The binder covers a largely hydrophobic surface of UPF0291 protein LBUL_1264 from Lactobacillus delbrueckii subsp. bulgaricus, running from an N-terminal helix, along a phenylalanine-rich helix, to a loop and the helix beyond it.

Target sequence: MTEADQVRKRINELYKKKQESGLTEVEEAERKELHKQFIANFRAGFKQQLDSLVIVDDQGKDVTPDKAKQIQKKKVLR

Starting design, a 70-residue minibinder: GPSLPSYRFTLKVLAAVFPDLVREFKRRNPKYVRVRPEGNDLVIFVIASSPDTLYKTLEDLLDMILEAEQ

All structures and outcomes here are model predictions, not experimental results. The binder's first strand and both its helices meet the target's Phe38, Phe42 and Phe46, with target Arg8 and Asn12 on one flank and Ile55, Pro65 and Lys67 on the other. Each candidate is made from, and compared with, the parent sequence, meaning the best design so far.

## Candidate 1: L14P

In silico, the L14P variant's affinity declines sharply relative to the parent sequence. Leu14, in the binder's first strand, rests against target Arg8, Ile11 and Phe38, whereas proline reaches only Phe38. Proline also lacks a backbone amide hydrogen and suits strands poorly, so it probably costs both packing and local structure. The replacement is dropped.

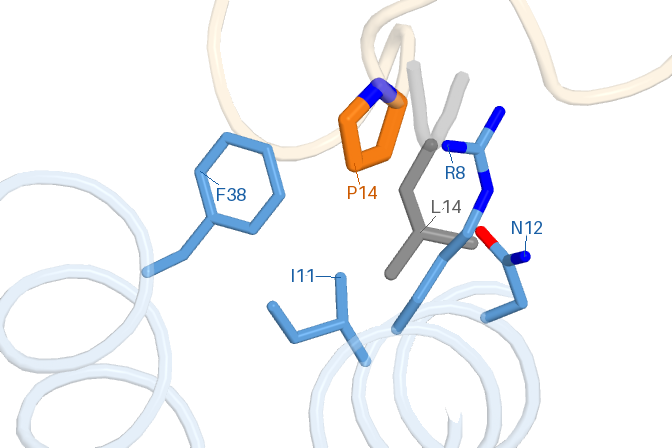
L14P beside target Arg8, Ile11, Asn12 and Phe38, with the old side chain gray, the new one orange and target residues blue. Only one of the repeated predictions is pictured each time, with dashes for its possible hydrogen bonds; only those that persist from model to model count as bonds in the text.

## Candidate 2: Y55F

Following Y55F, predicted binding is essentially unaltered. At this site in the binder's second helix, either ring contacts target Leu53, Pro65, Lys67 and Ala68, which suggests that the tyrosine hydroxyl contributes little. The parent sequence keeps Tyr55.

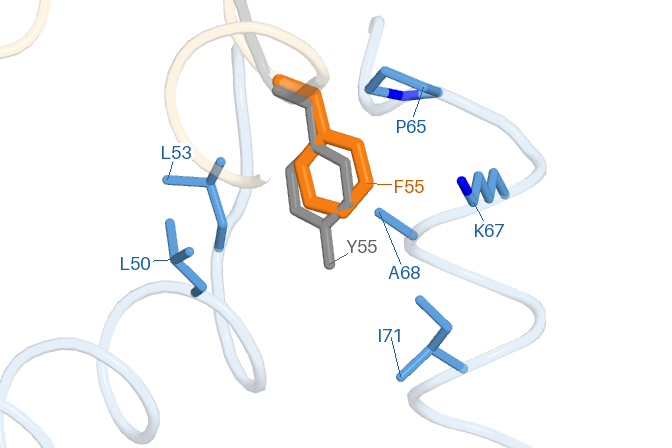
Y55F among target Leu53, Pro65, Lys67 and Ala68.

## Candidate 3: N40E

The computed binding call for N40E is a gain. Asn40, in a binder loop, simply lies against target Asn12. Glutamate keeps that contact, adds a hydrogen bond to it and forms a salt bridge with target Arg8. These polar links appear to outweigh the loss of a salt bridge between binder Glu69 and target Arg43. N40E is carried forward.

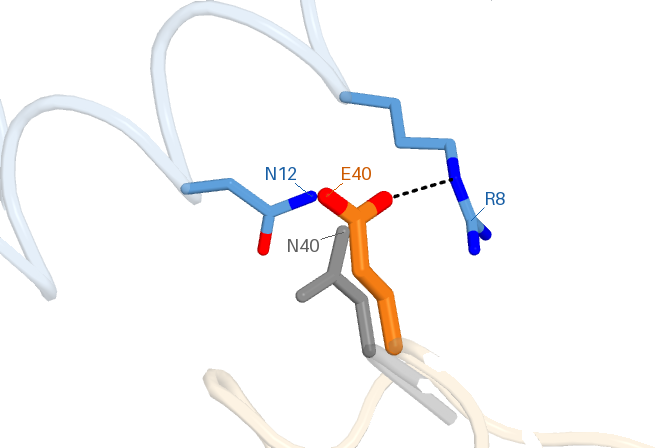
N40E next to target Arg8 and Asn12.

## Candidate 4: L14S/Y55M/L62D/L66W

The L14S/Y55M/L62D/L66W variant's modelled binding falls far short of the parent sequence's. The binder cannot be placed reliably, so its new contacts are unknown. Serine shortens a well-packed strand residue, and aspartate brings a charge to where binder Leu62 meets target Phe46 and Leu50. Either could be harmful, but the four replacements cannot be judged separately, and none is kept.

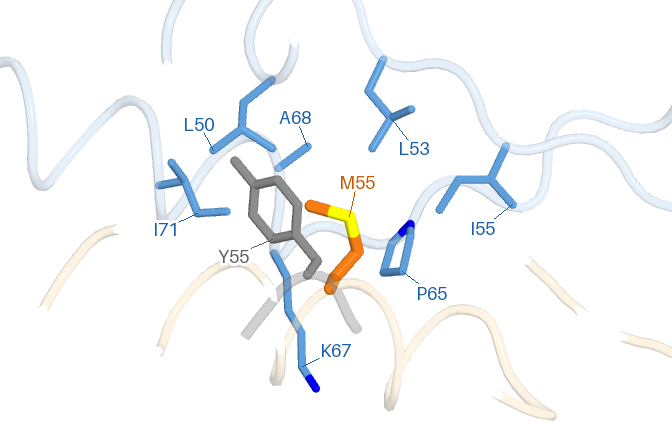
Y55M with surrounding target residues, including Leu50, Pro65 and Ala68.

## Candidate 5: D52N

In silico, the D52N variant's affinity is on par with that of the parent sequence. Asp52, early in the binder's second helix, only grazes target Pro65, while asparagine settles against it. Neither the closer contact nor the removal of the charge seems to matter much, and the parent sequence stands.

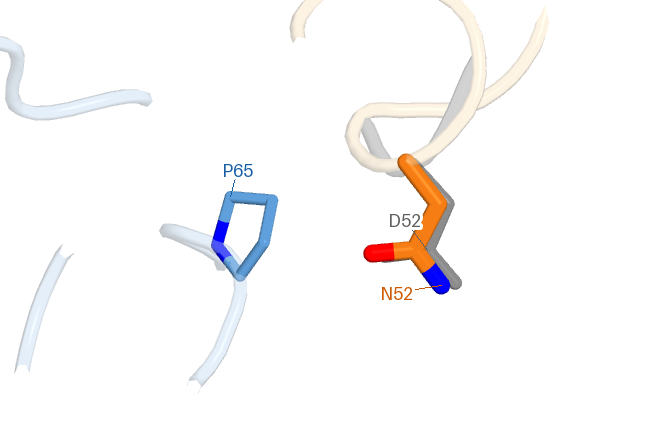
D52N beside target Pro65.

## Candidate 6: D41A/L66W/A68L/E69I

Following D41A/L66W/A68L/E69I, predicted binding is greatly reduced, and no dependable complex emerges. Alanine removes the carboxylate that pairs binder Asp41 with target Arg8. The other three replacements put bulky hydrophobic groups on the second helix near target Ile39, Ala40 and Arg43. Lost charge pairing and crowding are both plausible, but neither is isolated. All four are discarded.

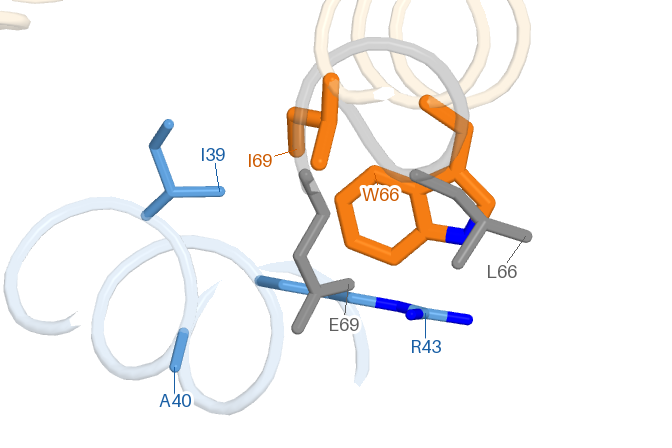
L66W and E69I near target Ile39, Ala40 and Arg43.

## Candidate 7: F9K/K12R/D52N/L66K

For F9K/K12R/D52N/L66K, the computed binding call is a gain. In the binder's first strand, Phe9 leans on target Phe46 and Leu53, whereas Lys9 hydrogen-bonds to target Gln49. Binder Arg12, like the lysine before it, only brushes target Phe42. In the second helix, Asn52 closes on target Pro65, Lys66 keeps leucine's contact with target Arg43, and Glu69 regains its salt bridge to that arginine.

The new polar links may explain the gain, but the credit belongs to the group, since only D52N has been tried alone and it makes no clear difference. All four enter the parent sequence.

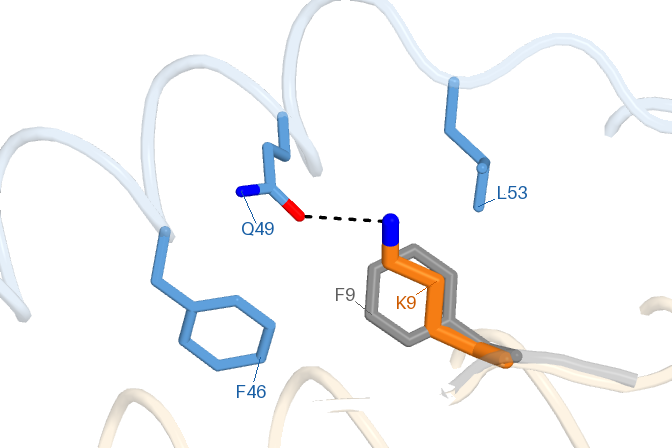
F9K with target Phe46, Gln49 and Leu53.

## Candidate 8: K56N

The K56N variant's modelled binding parallels that of the parent sequence. Lys56, on the binder's second helix, has no consistent partner, and asparagine hardly reaches target Lys67. The position seems too peripheral for this exchange to count, so Lys56 stays.

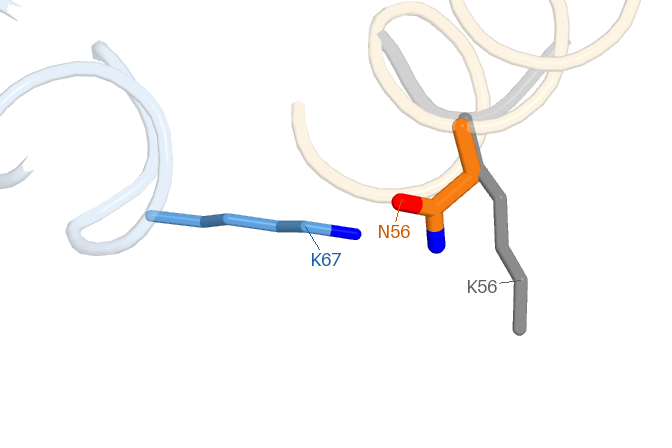
K56N near target Lys67.

## Candidate 9: Y55K

In silico, affinity declines with Y55K. Binder Tyr55 lies against target Leu50, Pro65, Lys67 and Ala68. Lysine gains hydrogen bonds to the backbone of target Pro65 and Asp66 but gives up Leu50 and Ala68, and binder Glu59 parts from target Lys67. Since phenylalanine is tolerated, the site probably prefers an aromatic ring to a flexible positive group beside a target lysine. Tyr55 is retained.

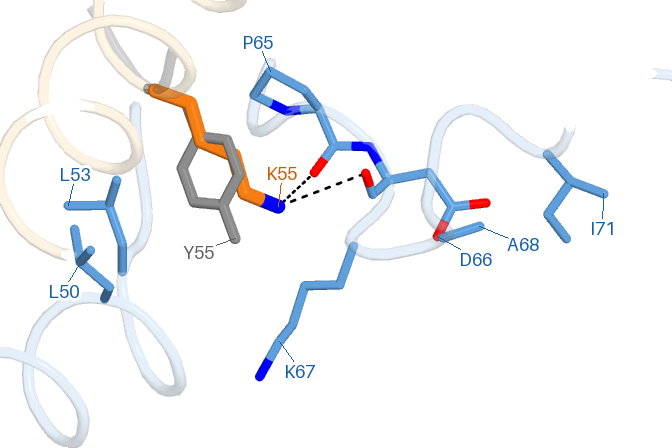
Y55K among target Leu50, Pro65, Asp66, Lys67 and Ala68.

## Candidate 10: L62Q

Following L62Q, predicted binding is severely reduced. From the binder's second helix, Leu62 nestles among target Arg43, Phe46, Lys47 and Leu50, but glutamine retains only Phe46. A polar amide is likely a poor match for a site lined by hydrophobic groups and the hydrocarbon stems of basic residues. The parent sequence keeps leucine.

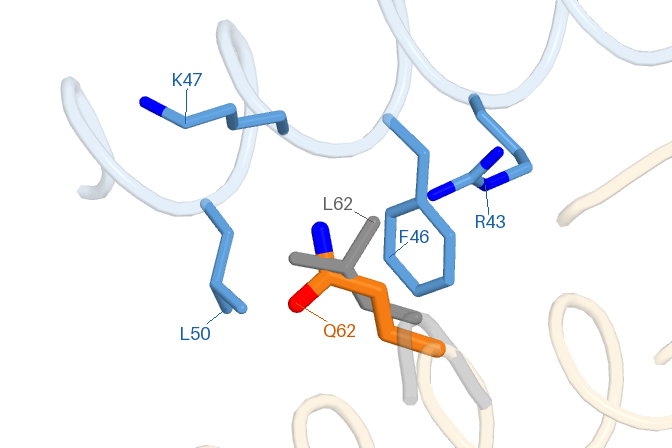
L62Q facing target Arg43, Phe46, Lys47 and Leu50.

## Candidate 11: D41E

The computed binding call for D41E is a slight loss. Either acid at this position in the binder's third strand forms a salt bridge with target Arg8, but with glutamate present, neighbouring Glu40 loses its own bridge to that arginine. The longer side chain may disturb an arrangement in which two acids share one partner. Asp41 remains.

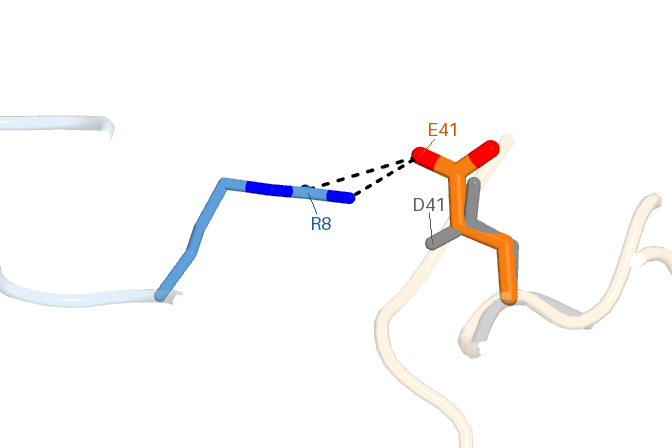
D41E beside target Arg8.

## Candidate 12: F18V

In modelled binding, F18V underperforms the parent sequence by a wide margin. Phe18, in the binder's first helix, spans target Phe38, Ile39 and Phe42, while valine touches only Ile39. Binder Glu40 also loses its bridge to target Arg8. Hydrophobic character alone appears insufficient here, because reaching both target rings takes a large side chain. The replacement is rejected.

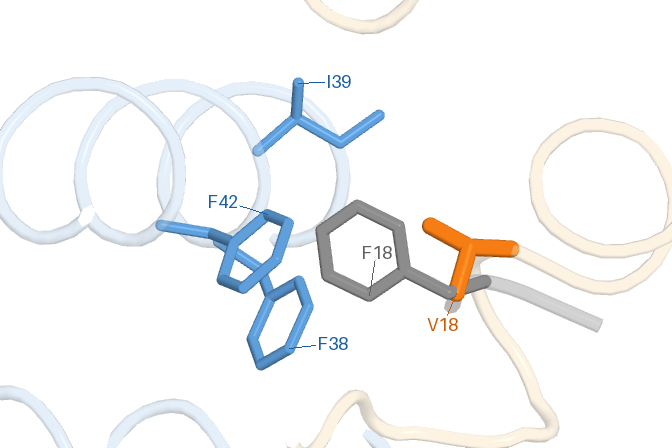
F18V against target Phe38, Ile39 and Phe42.

## Candidate 13: N52Q

In silico, the N52Q variant's affinity roughly matches the parent sequence's. Glutamine has looser contact with target Pro65 than binder Asn52 does. With aspartate, asparagine and glutamine all behaving similarly, this contact looks dispensable. Asn52 stays.

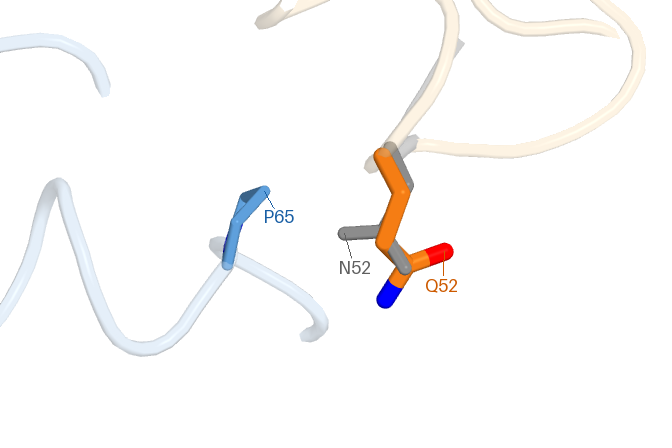
N52Q next to target Pro65.

## Candidate 14: E59M

Following E59M, binding is expected to be about the same. Glu59, on the binder's second helix, forms a salt bridge with target Lys67, whereas methionine merely skims target Leu50. Binder Tyr55 also sheds contacts, while binder Leu54 picks up target Ile55. The contacts do not readily explain why these losses cost so little, although exposed salt bridges are often weak. Glu59 is kept.

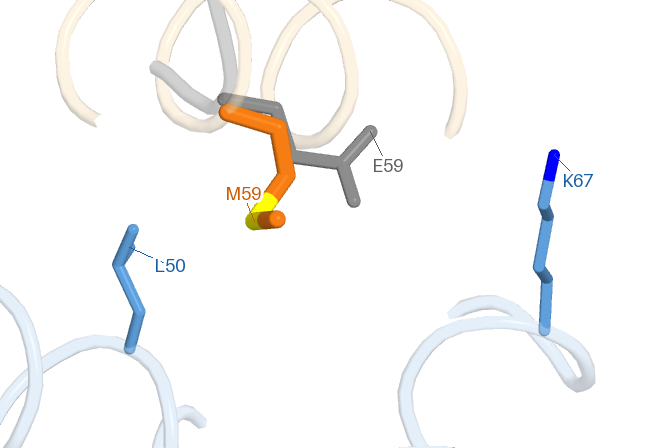
E59M with target Leu50 and Lys67.

## Candidate 15: L11V

The computed binding call for L11V is a slight gain. Both side chains contact target Phe46 from the binder's first strand. Elsewhere, binder Leu54 meets target Ile55, and binder Glu69 shifts its packing from target Arg43 to Ala40 while keeping its salt bridge. The local contact offers no explanation, but beta-branched valine generally favors strands and may steady this one. L11V joins the parent sequence.

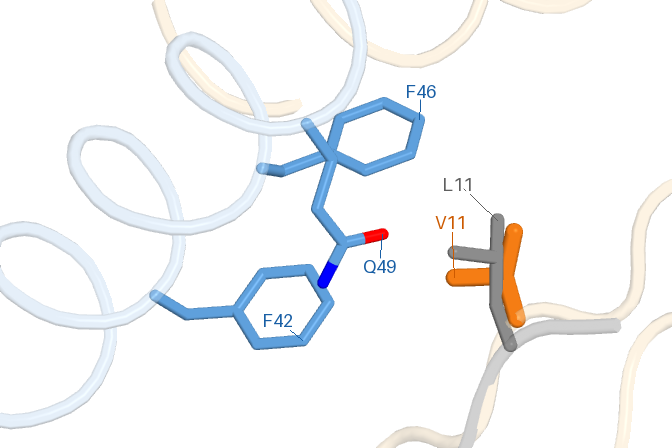
L11V near target Phe42, Phe46 and Gln49.

## Candidate 16: P51L

The P51L variant's modelled binding lags far behind that of the parent sequence. Pro51, at the start of the binder's second helix, fits against target Ile55, Val63 and Pro65. Leucine makes only glancing contact with target Val54 and Ile55, and binder Tyr7 loses target Ile55, Asp57 and Val63. The compact proline ring probably helps seat the target's loop against both binder positions. Pro51 is retained.

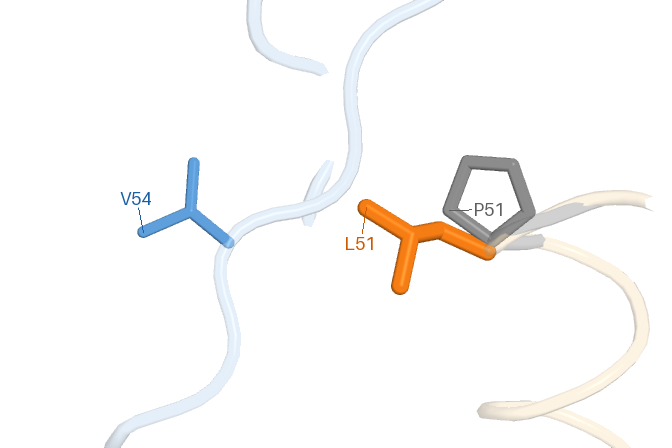
P51L near target Val54, with the old binder laid onto the new pose.

The best design overall is candidate 15, which carries F9K/L11V/K12R/N40E/D52N/L66K. It is predicted to bind far better than the starting design, and its interface is modelled with confidence.

Final sequence: GPSLPSYRKTVRVLAAVFPDLVREFKRRNPKYVRVRPEGEDLVIFVIASSPNTLYKTLEDLLDMIKEAEQ

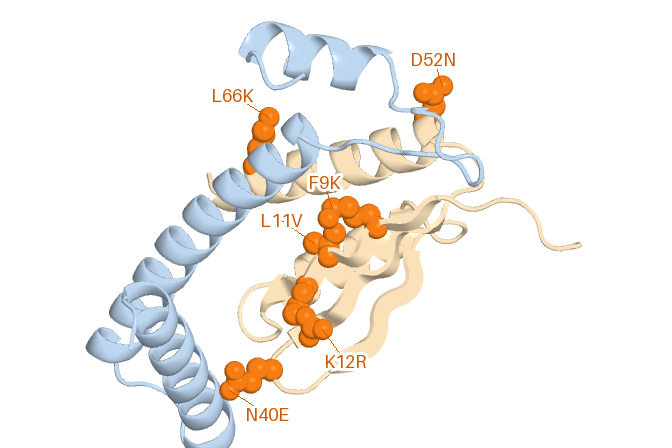
The whole final complex, with the target pale blue, the binder pale orange and side chains that differ from the start as orange spheres.

For this target, the predictions favor closely fitted hydrophobic side chains above all. The binder is best served by Leu14 against target Ile11 and Phe38, Phe18 across target Phe38 and Phe42, Leu62 beside target Phe46 and Leu50, and Pro51 against the target's loop. An aromatic ring suits binder position 55, and valine has a slight edge over leucine at position 11.

Around that core, the predictions favor binder Glu40 and Asp41 sharing target Arg8, with Glu40 also bonding to target Asn12. Binder Lys9, Arg12 and Lys66 are supported only as part of a group, while positions 52, 56 and 59 tolerate the replacements tried. The choices to avoid in the binder are proline at strand position 14, a small side chain at 18, a longer acid at 41, leucine at 51, a positive charge at 55 and a polar group at 62.